User: Which surface of the target does this nanobody cover? The target is a self-protective colicin-like immunity protein from Bacillota.

Target: MTDREKIKYLINGVLNNSYDIETFCDEFTRIYDLEINYKELTDMERKELHDLCEMASRYSGNEYELSIPNMYYSGAEILEKVRSVKSKLYNND

Starting nanobody: EVQLLESGGGLVQPGGSLRLSCAASGFTFSDYNVYWVRQAPGKGPEWVSTILKYGGRIYYADSVKGRFTISRDNSKNTLYLQMNSLRAEDTAVYYCAKQGSNEDTDPSDYRGQGTLVTVSS

Predicted structure:
């Protein structure tokens, strides 16, 4: 798979419940941090995926952690960003 | 027992520099994303910077870009924040925090006690 194909696979998979948000956050941040050739991405792809990676890196499924303002992102917040990224990057795919 | 211990805070003049450290124990430090967060007096917490566990990708809040540098030394279980060109608005208690979890929620597991940085003429 190309780097774009891997990212698209992860985004579509979490949105169709092939795996949970915790698995998405771990795998997406790993791939984006280690495997992606940023030169091959468009400016929009880099911006959107950079922002998503930052959010995913601060995921928490824990209610106490989420009660602290501005520390972590919930699964719901990250999924909302994933939907936005899909719409912006993969609208005709 | 998860422990995070911040140090290196103090009083500094605008334009000055400080280096913060966070000593981690009780967990496998290299397995977690780690962050600096700050809380100014009377304000809510503000995320400052993240360094990822995998390839060490780094993120900064816009308010600190170009002035602050996050780093980690997994062999010493230590997170660092180099703060340069300090401004009055950087005055806060600075905390290090580890990646959140779905399973365990001891309040002490998410961040340390903090170290106070005061930037004042």
């Amino acid at each position: 798979m190309t780097d774009r194909e891997k990212i698209k696979y992860l985004i579509n998979g979490v949105l169709n419940n092939s795996y949970d948000i915790e698995t998405f956050c771990d795998e997406f941040t790993r791939i984006y941090d280690l495997e992606i050739n940023y030169k091959e991405l468009t400016d929009m792809e880099r911006k959107e995926l950079h922002d998503l990676c930052e959010m995913a890196s601060r995921y928490s499924g824990n209610e106490y952690e989420l009660s602290i303002p501005n520390m972590y992102y919930s699964g719901a917040e990250i999924l909302e960003k994933v939907r936005s990224v899909k719409s912006k990057l993969y609208n005709n795919d | 027992e998860v422990q995070l211990l911040e140090s290196g805070g103090g009083l500094v003049q605008p334009g000055g520099s400080l280096r913060l450290s966070c000593a981690a124990s009780g967990f496998t430090f290299s397995d977690y994303n780690v962050y600096w967060v700050r809380q100014a007096p009377g304000k809510g917490p503000e995320w400052v910077s993240t360094i990822l566990k995998y390839g060490g990708r780094i993120y900064y809040a816009d308010s600190v870009k170009g002035r602050f540098t996050i780093s980690r030394d997994n062999s010493k279980n230590t997170l660092y924040l180099q703060m340069n060109s300090l401004r009055a608005e950087d005055t806060a208690v600075y905390y290090c925090a580890k990646q959140g979890s779905n399973e365990d929620t001891d309040p002490s597991d998410y961040r340390g006690q903090g170290t106070l940085v005061t930037v004042s003429s």

Advisor: It covers a helical face including target D26, D33 and S57, plus loop residues around M71. Numbering is sequential along each chain, with no antibody scheme. All structures and binding effects here are computed estimates rather than measurements.

User: Summarise the binding consequence of T105D in the nanobody.

Advisor: Enhanced binding is predicted, so this becomes the working design. In CDR3, threonine grazes target N62, Y64 and E65, and aspartate only N62. The benefit may be indirect, as binder S101 gains hydrogen bonds to target G61 and E65.

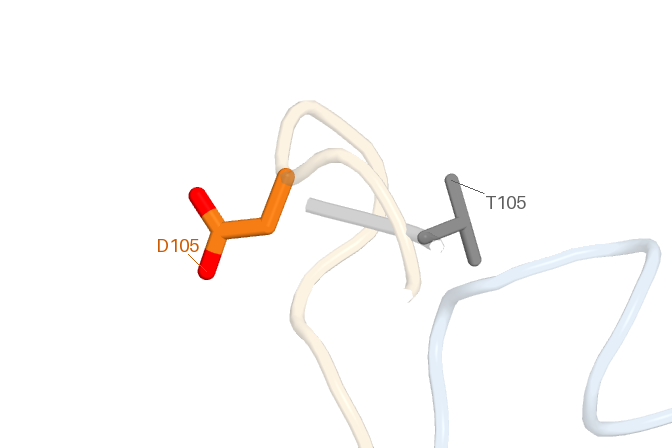
T105D, with the old binder laid onto the new pose: old side chain gray, new orange, and target residues, blue in other close-ups, too distant to draw. Dashes in these pictures mark polar contacts in a single prediction; some don't hold up in repeat predictions, and the text doesn't count them.

User: What's the effect of N33L, Y54F, G100Y and Y110A together?

Advisor: Strongly negative, as predicted. N33L in CDR1 and Y54F in CDR2 remove groups that hydrogen-bond to target S57 and D26, respectively. The variant cannot be placed reliably, and no single change can be blamed.

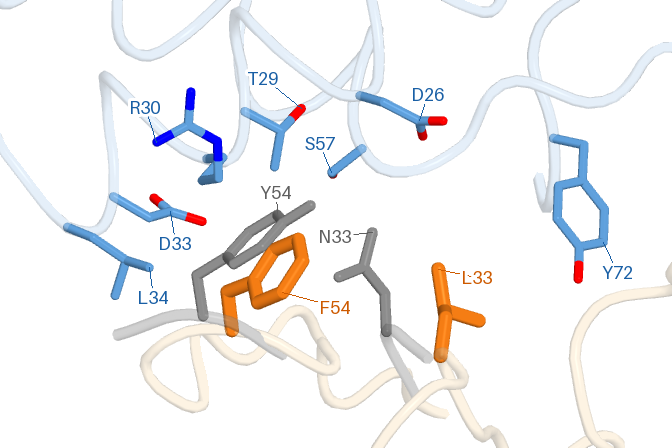
Y54F and N33L, with target D26, R30, D33 and S57.

User: Will Y54Q, R57I and Y110N let the binder engage more strongly?

Advisor: No, less strongly, by prediction. Binder Y54 hydrogen-bonds to target D26 and rests against R30, D33 and L34, whereas glutamine keeps only L34. R57I loses a hydrogen bond to target Y38, and Y110N loses light contact with target M71 and Y72.

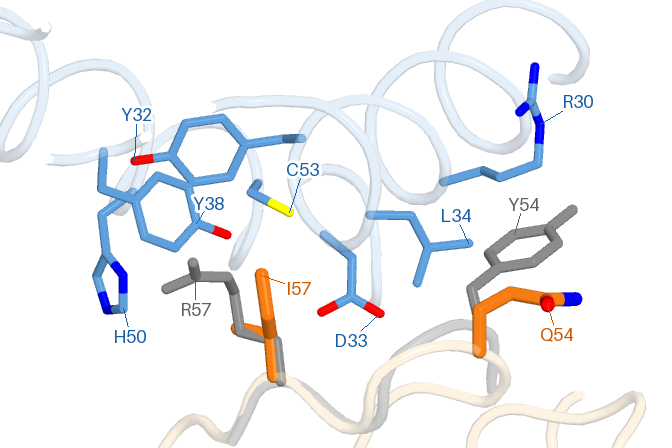
R57I and Y54Q, with target D33, L34 and Y38.

User: Is Y54I alone a favourable change?

Advisor: No, it is predicted to be unfavourable. Isoleucine still meets target R30 and L34 but loses D33 and the D26 hydrogen bond. This site probably suits tyrosine's long ring and polar tip.

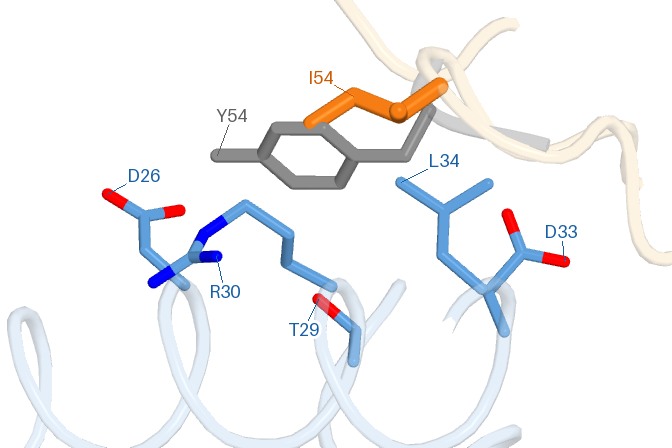
Y54I, with target D26, R30, D33 and L34.

User: What happens to binding with S101N?

Advisor: Predicted binding decreases. This CDR3 serine bonds to target G61 and E65 through its backbone, and to E65 through its hydroxyl. Asparagine merely brushes target N62, perhaps because it is too large for that arrangement.

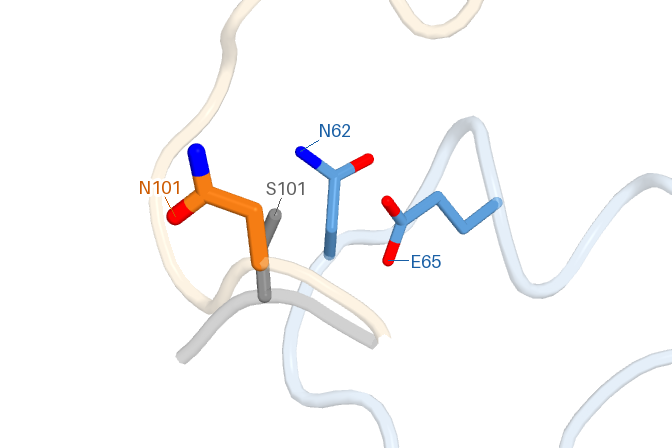
S101N, with target N62 and E65.

User: Sum up the consequence of L52I, N102S and D105T.

Advisor: Enhanced binding is expected, and all three enter the working design, undoing T105D. Binder I52 keeps target S57 but leaves D33, binder S102 trades target E22 for G61, and T105 has no lasting contact. The pose shifts, moving binder Y35 from target S57 and R58 to E65, and binder P45 from target P69 to Y64. The trial cannot apportion credit.

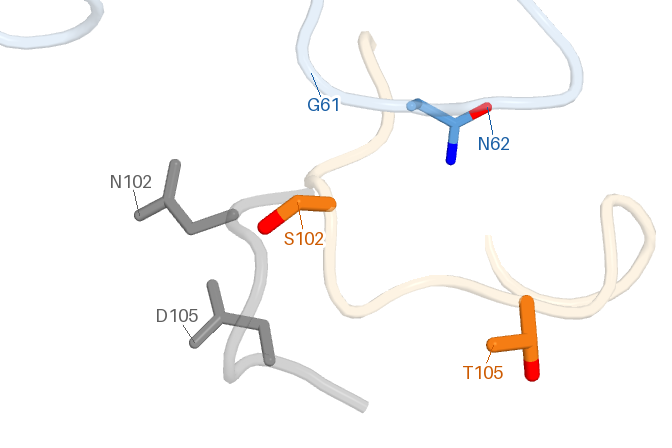
N102S and D105T near target G61 and N62, with the old binder overlaid on the new pose.

User: Briefly, what's the effect of G100R?

Advisor: Very negative in the model. This CDR3 glycine's backbone hydrogen-bonds to target E65. Arginine instead reaches target D33, I36 and Y38 in a shifted pose, and binder Y35 also loses E65.

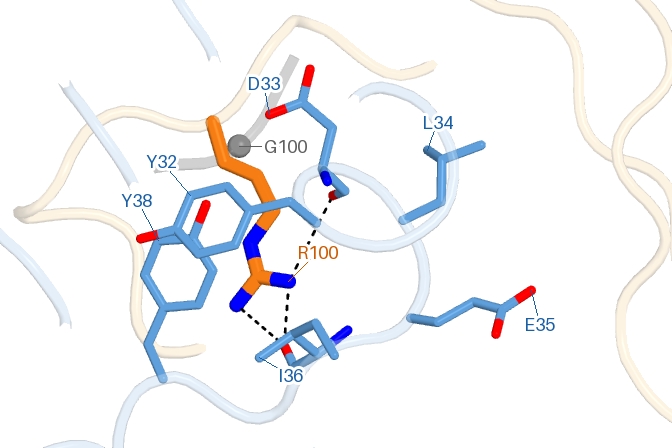
G100R near target D33, I36 and Y38, with the old binder overlaid on the new pose.

User: Will N33S, Q99L, E103Y and D104S strengthen engagement?

Advisor: No, much weaker engagement is predicted. Binder Q99 hydrogen-bonds to the backbone of target Y59, which leucine's side chain cannot do; it lies against target Y72 instead. That loss may matter, since the other changes alter contacts little, but it is not isolated.

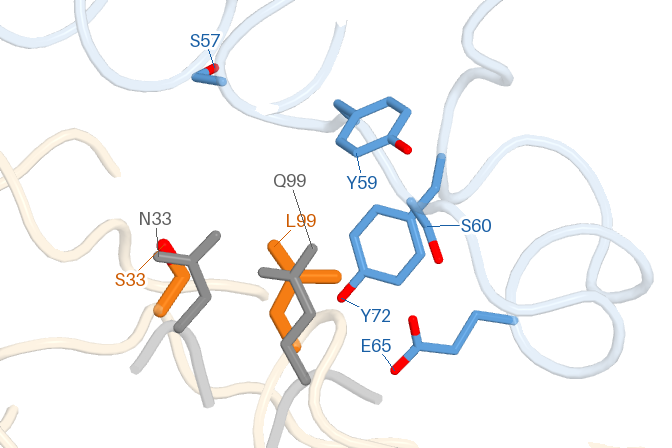
Q99L and N33S, with target S57, Y59 and Y72.

User: Is G100S favourable?

Advisor: No, it is computed to be highly unfavourable. Serine keeps the backbone bond to target E65, adds a side-chain bond and touches N62. However, binder Y35 and P45 lose packing, and binder T50 loses its bond to target Y72. Even a small side chain seems to disturb the wider fit.

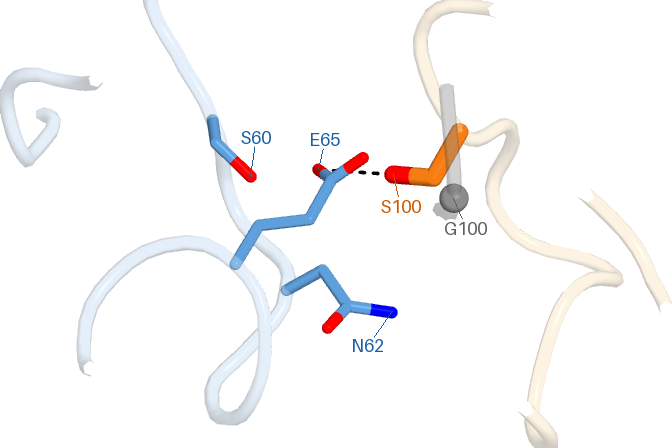
G100S, with target S60, N62 and E65.

User: What happens with G55L, R57Y and Y59E?

Advisor: Modelled binding decreases sharply. In CDR2, binder L55 and Y57 gain packing, but the salt bridge from R57 to target D33 disappears. Binder position 59 leaves target S57 and R58 for H50. Removing positive charge and adding negative charge may suit this acidic face poorly.

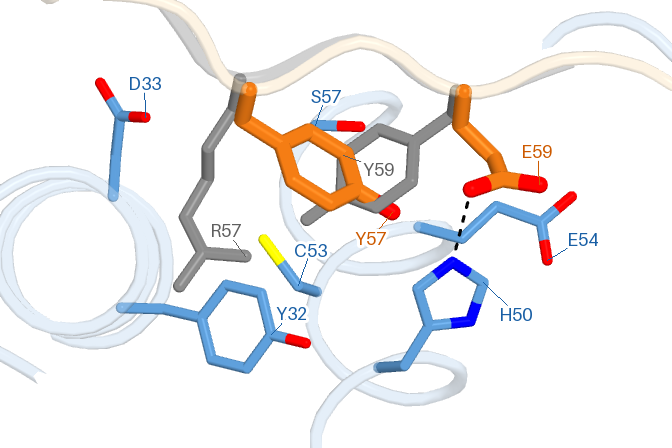
R57Y and Y59E near target D33, H50 and S57, with the old binder overlaid on the new pose.

User: Summarise the consequence of T50I.

Advisor: Essentially unaltered binding is predicted, and the working design keeps T50. Isoleucine gives up this CDR2 residue's hydrogen bond to target Y72 but nestles against R58, M71 and Y72, which plausibly compensates.

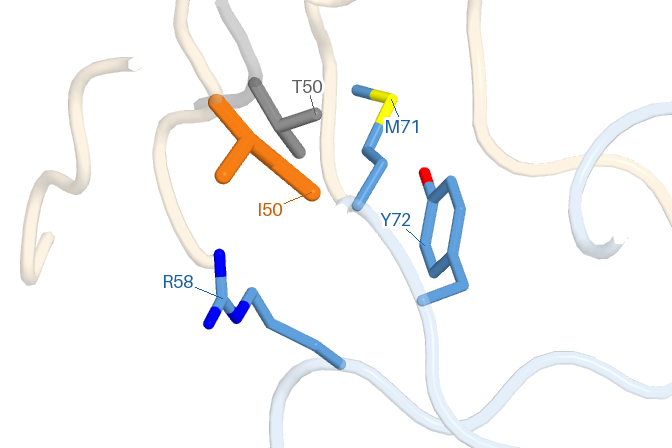
T50I, with target R58, M71 and Y72.

User: What's the effect of S30R, V34T and D106N?

Advisor: The prediction is strongly negative, with no reliable placement of the binder. None of the original residues, in CDR1 and CDR3, touches the target consistently, so contacts do not explain it.

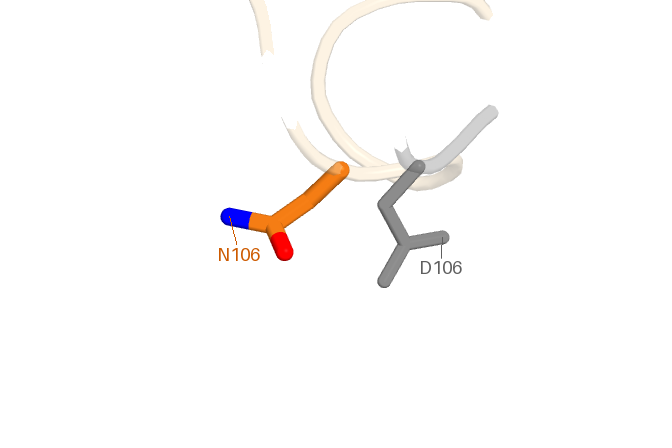
D106N, with the variant laid onto the earlier pose and no target residue close enough to draw.

User: Will V34T, R57K, I58T and P107V make the binder engage more strongly?

Advisor: Yes, more strongly by prediction, giving a new working design. Binder K57 keeps the salt bridge to target D33 without arginine's packing, V107 meets target Y64 as proline does, and T34 and T58 stay off the interface. Binder W47, Y59 and Q99 gain packing against target R58, S57 and Y72, respectively. The set may seat the binder better, though no change is isolated.

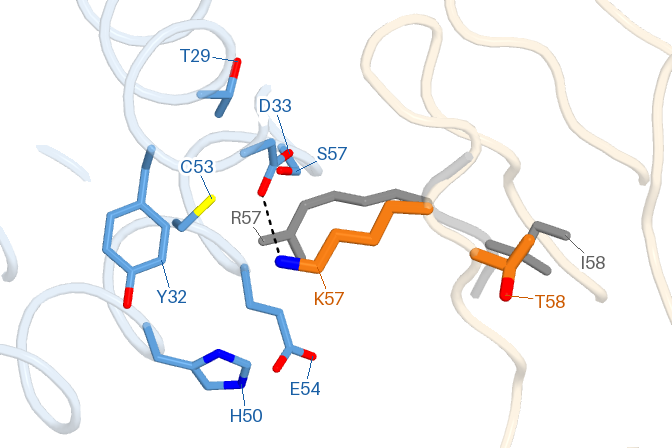
R57K and I58T, with target D33, C53 and S57.

User: Is G100K a favourable change?

Advisor: No, very unfavourable in the model. The backbone bond to target E65 goes, lysine finds no stable partner, and the binder sits in a different pose.

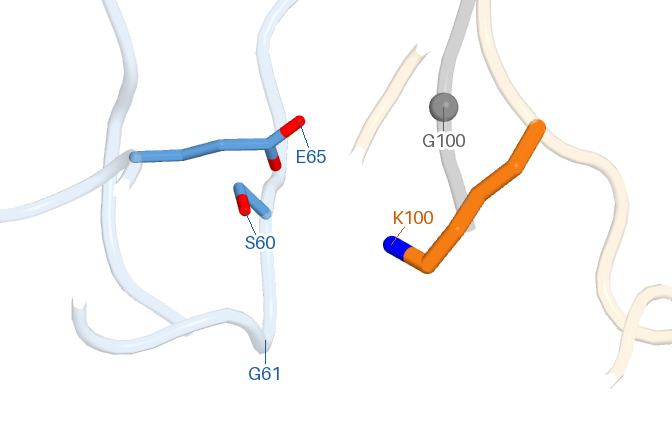
G100K near target S60, G61 and E65, with the old binder overlaid on the new pose.

User: What happens with K57R, Q99E, E103Y and T105D?

Advisor: Binding is expected to decrease. Binder R57 preserves the bridge to target D33, and positions 103 and 105 remain out of contact. Q99E loses target Y59 and Y72 and only skims E65. An acid may be unwelcome there, although the other changes could contribute.

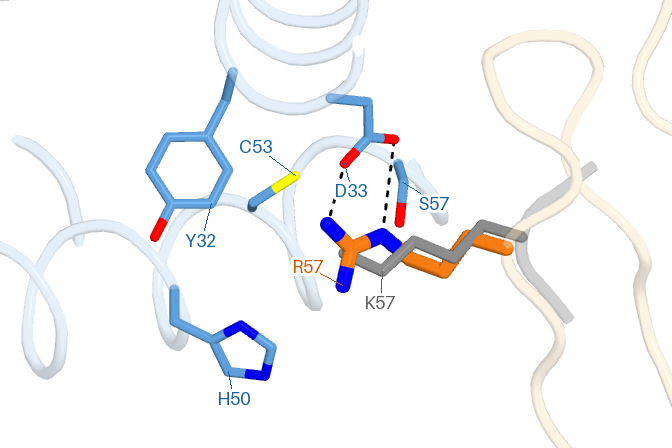
K57R, with target Y32, D33 and C53.

User: Summarise the consequence of K57R, Q99E and T105L.

Advisor: Greatly reduced binding is predicted. The pose shifts, placing binder E99 near target D26, where like charges probably repel. Binder R57 bonds to target D33 and Y38 without the salt bridge, L105 gains a backbone bond to target N62, and binder Y35 loses target E65 and M71.

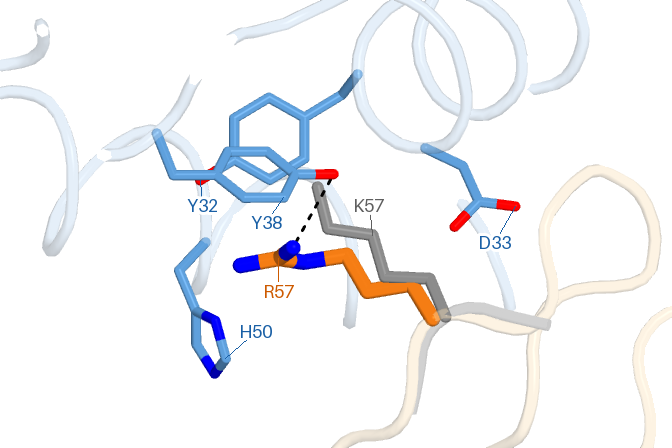
K57R near target D33 and Y38, with the old binder overlaid on the new pose.

User: What's the effect of G100R on this working design?

Advisor: Strongly negative again, in the prediction. Arginine loses the backbone bond and only grazes target N62 and E65, while a shift in pose separates binder T50 from target Y72. Taken with serine and lysine, this suggests the loop needs glycine's small size or backbone freedom.

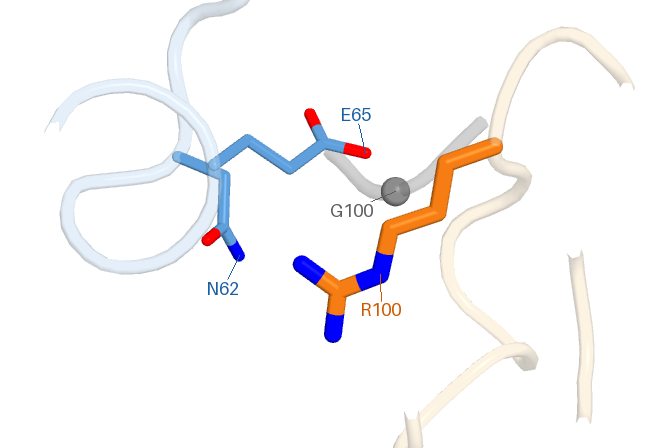
G100R, with target N62 and E65.

User: Will N33H, Y54N, Q99K and G100Y strengthen engagement?

Advisor: No, far weaker engagement is computed. The binder shifts, bringing H33 and K99 to target D33 and Y100 to target Y38, while binder position 54 abandons target D26 for S57. CDR3 loses its bonds to target Y59, N62 and E65, which the new contacts apparently cannot replace.

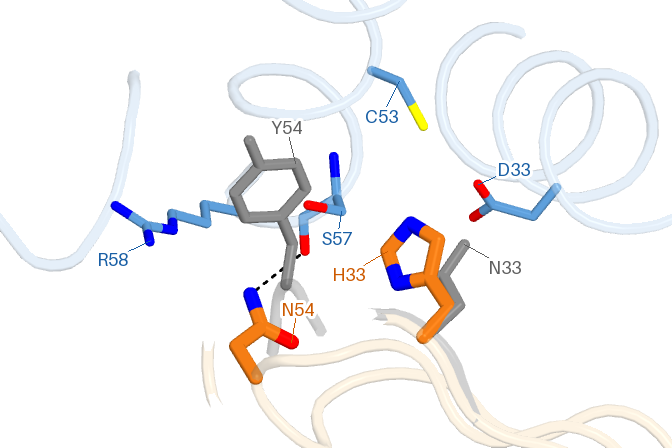
Y54N and N33H near target D33 and S57, with the old binder overlaid on the new pose.

User: Which design comes out best overall?

Advisor: The working design carrying V34T, L52I, R57K, I58T, N102S and P107V. It is predicted to bind far better than the start, with a confidently modelled interface.

Final nanobody: EVQLLESGGGLVQPGGSLRLSCAASGFTFSDYNTYWVRQAPGKGPEWVSTIIKYGGKTYYADSVKGRFTISRDNSKNTLYLQMNSLRAEDTAVYYCAKQGSSEDTDVSDYRGQGTLVTVSS

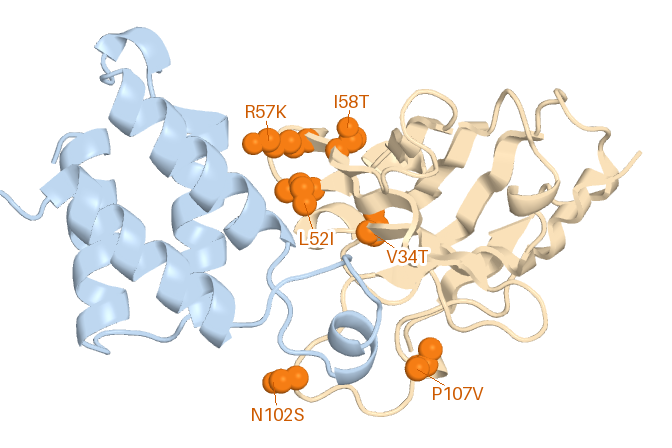
The final complex, with the target pale blue, the binder pale orange and side chains that differ from the start as orange spheres.

User: What does this target want from a binder?

Advisor: On the helical face, the predictions favour positive side chains at binder 53 and 57, opposite target D26 and D33. They also favour tyrosine at binder 54, bonding to target D26 while covering R30 and L34. Binder Y35, V37, W47 and T50 gather around target M71 and Y72, with isoleucine tolerated at 50.

Along the target's loop, they favour neutral glutamine at binder 99, glycine at 100 and serine at 101, which hydrogen-bond to target Y59, E65 and N62, respectively. Binder P45, V107 and Y110 supply nonpolar surface against target Y64.

The predictions argue most clearly against replacing binder G100, and also against losing the tyrosine at 54 or enlarging S101. Acids at binder 59 or 99 look worth avoiding too, though that evidence comes only from combined changes.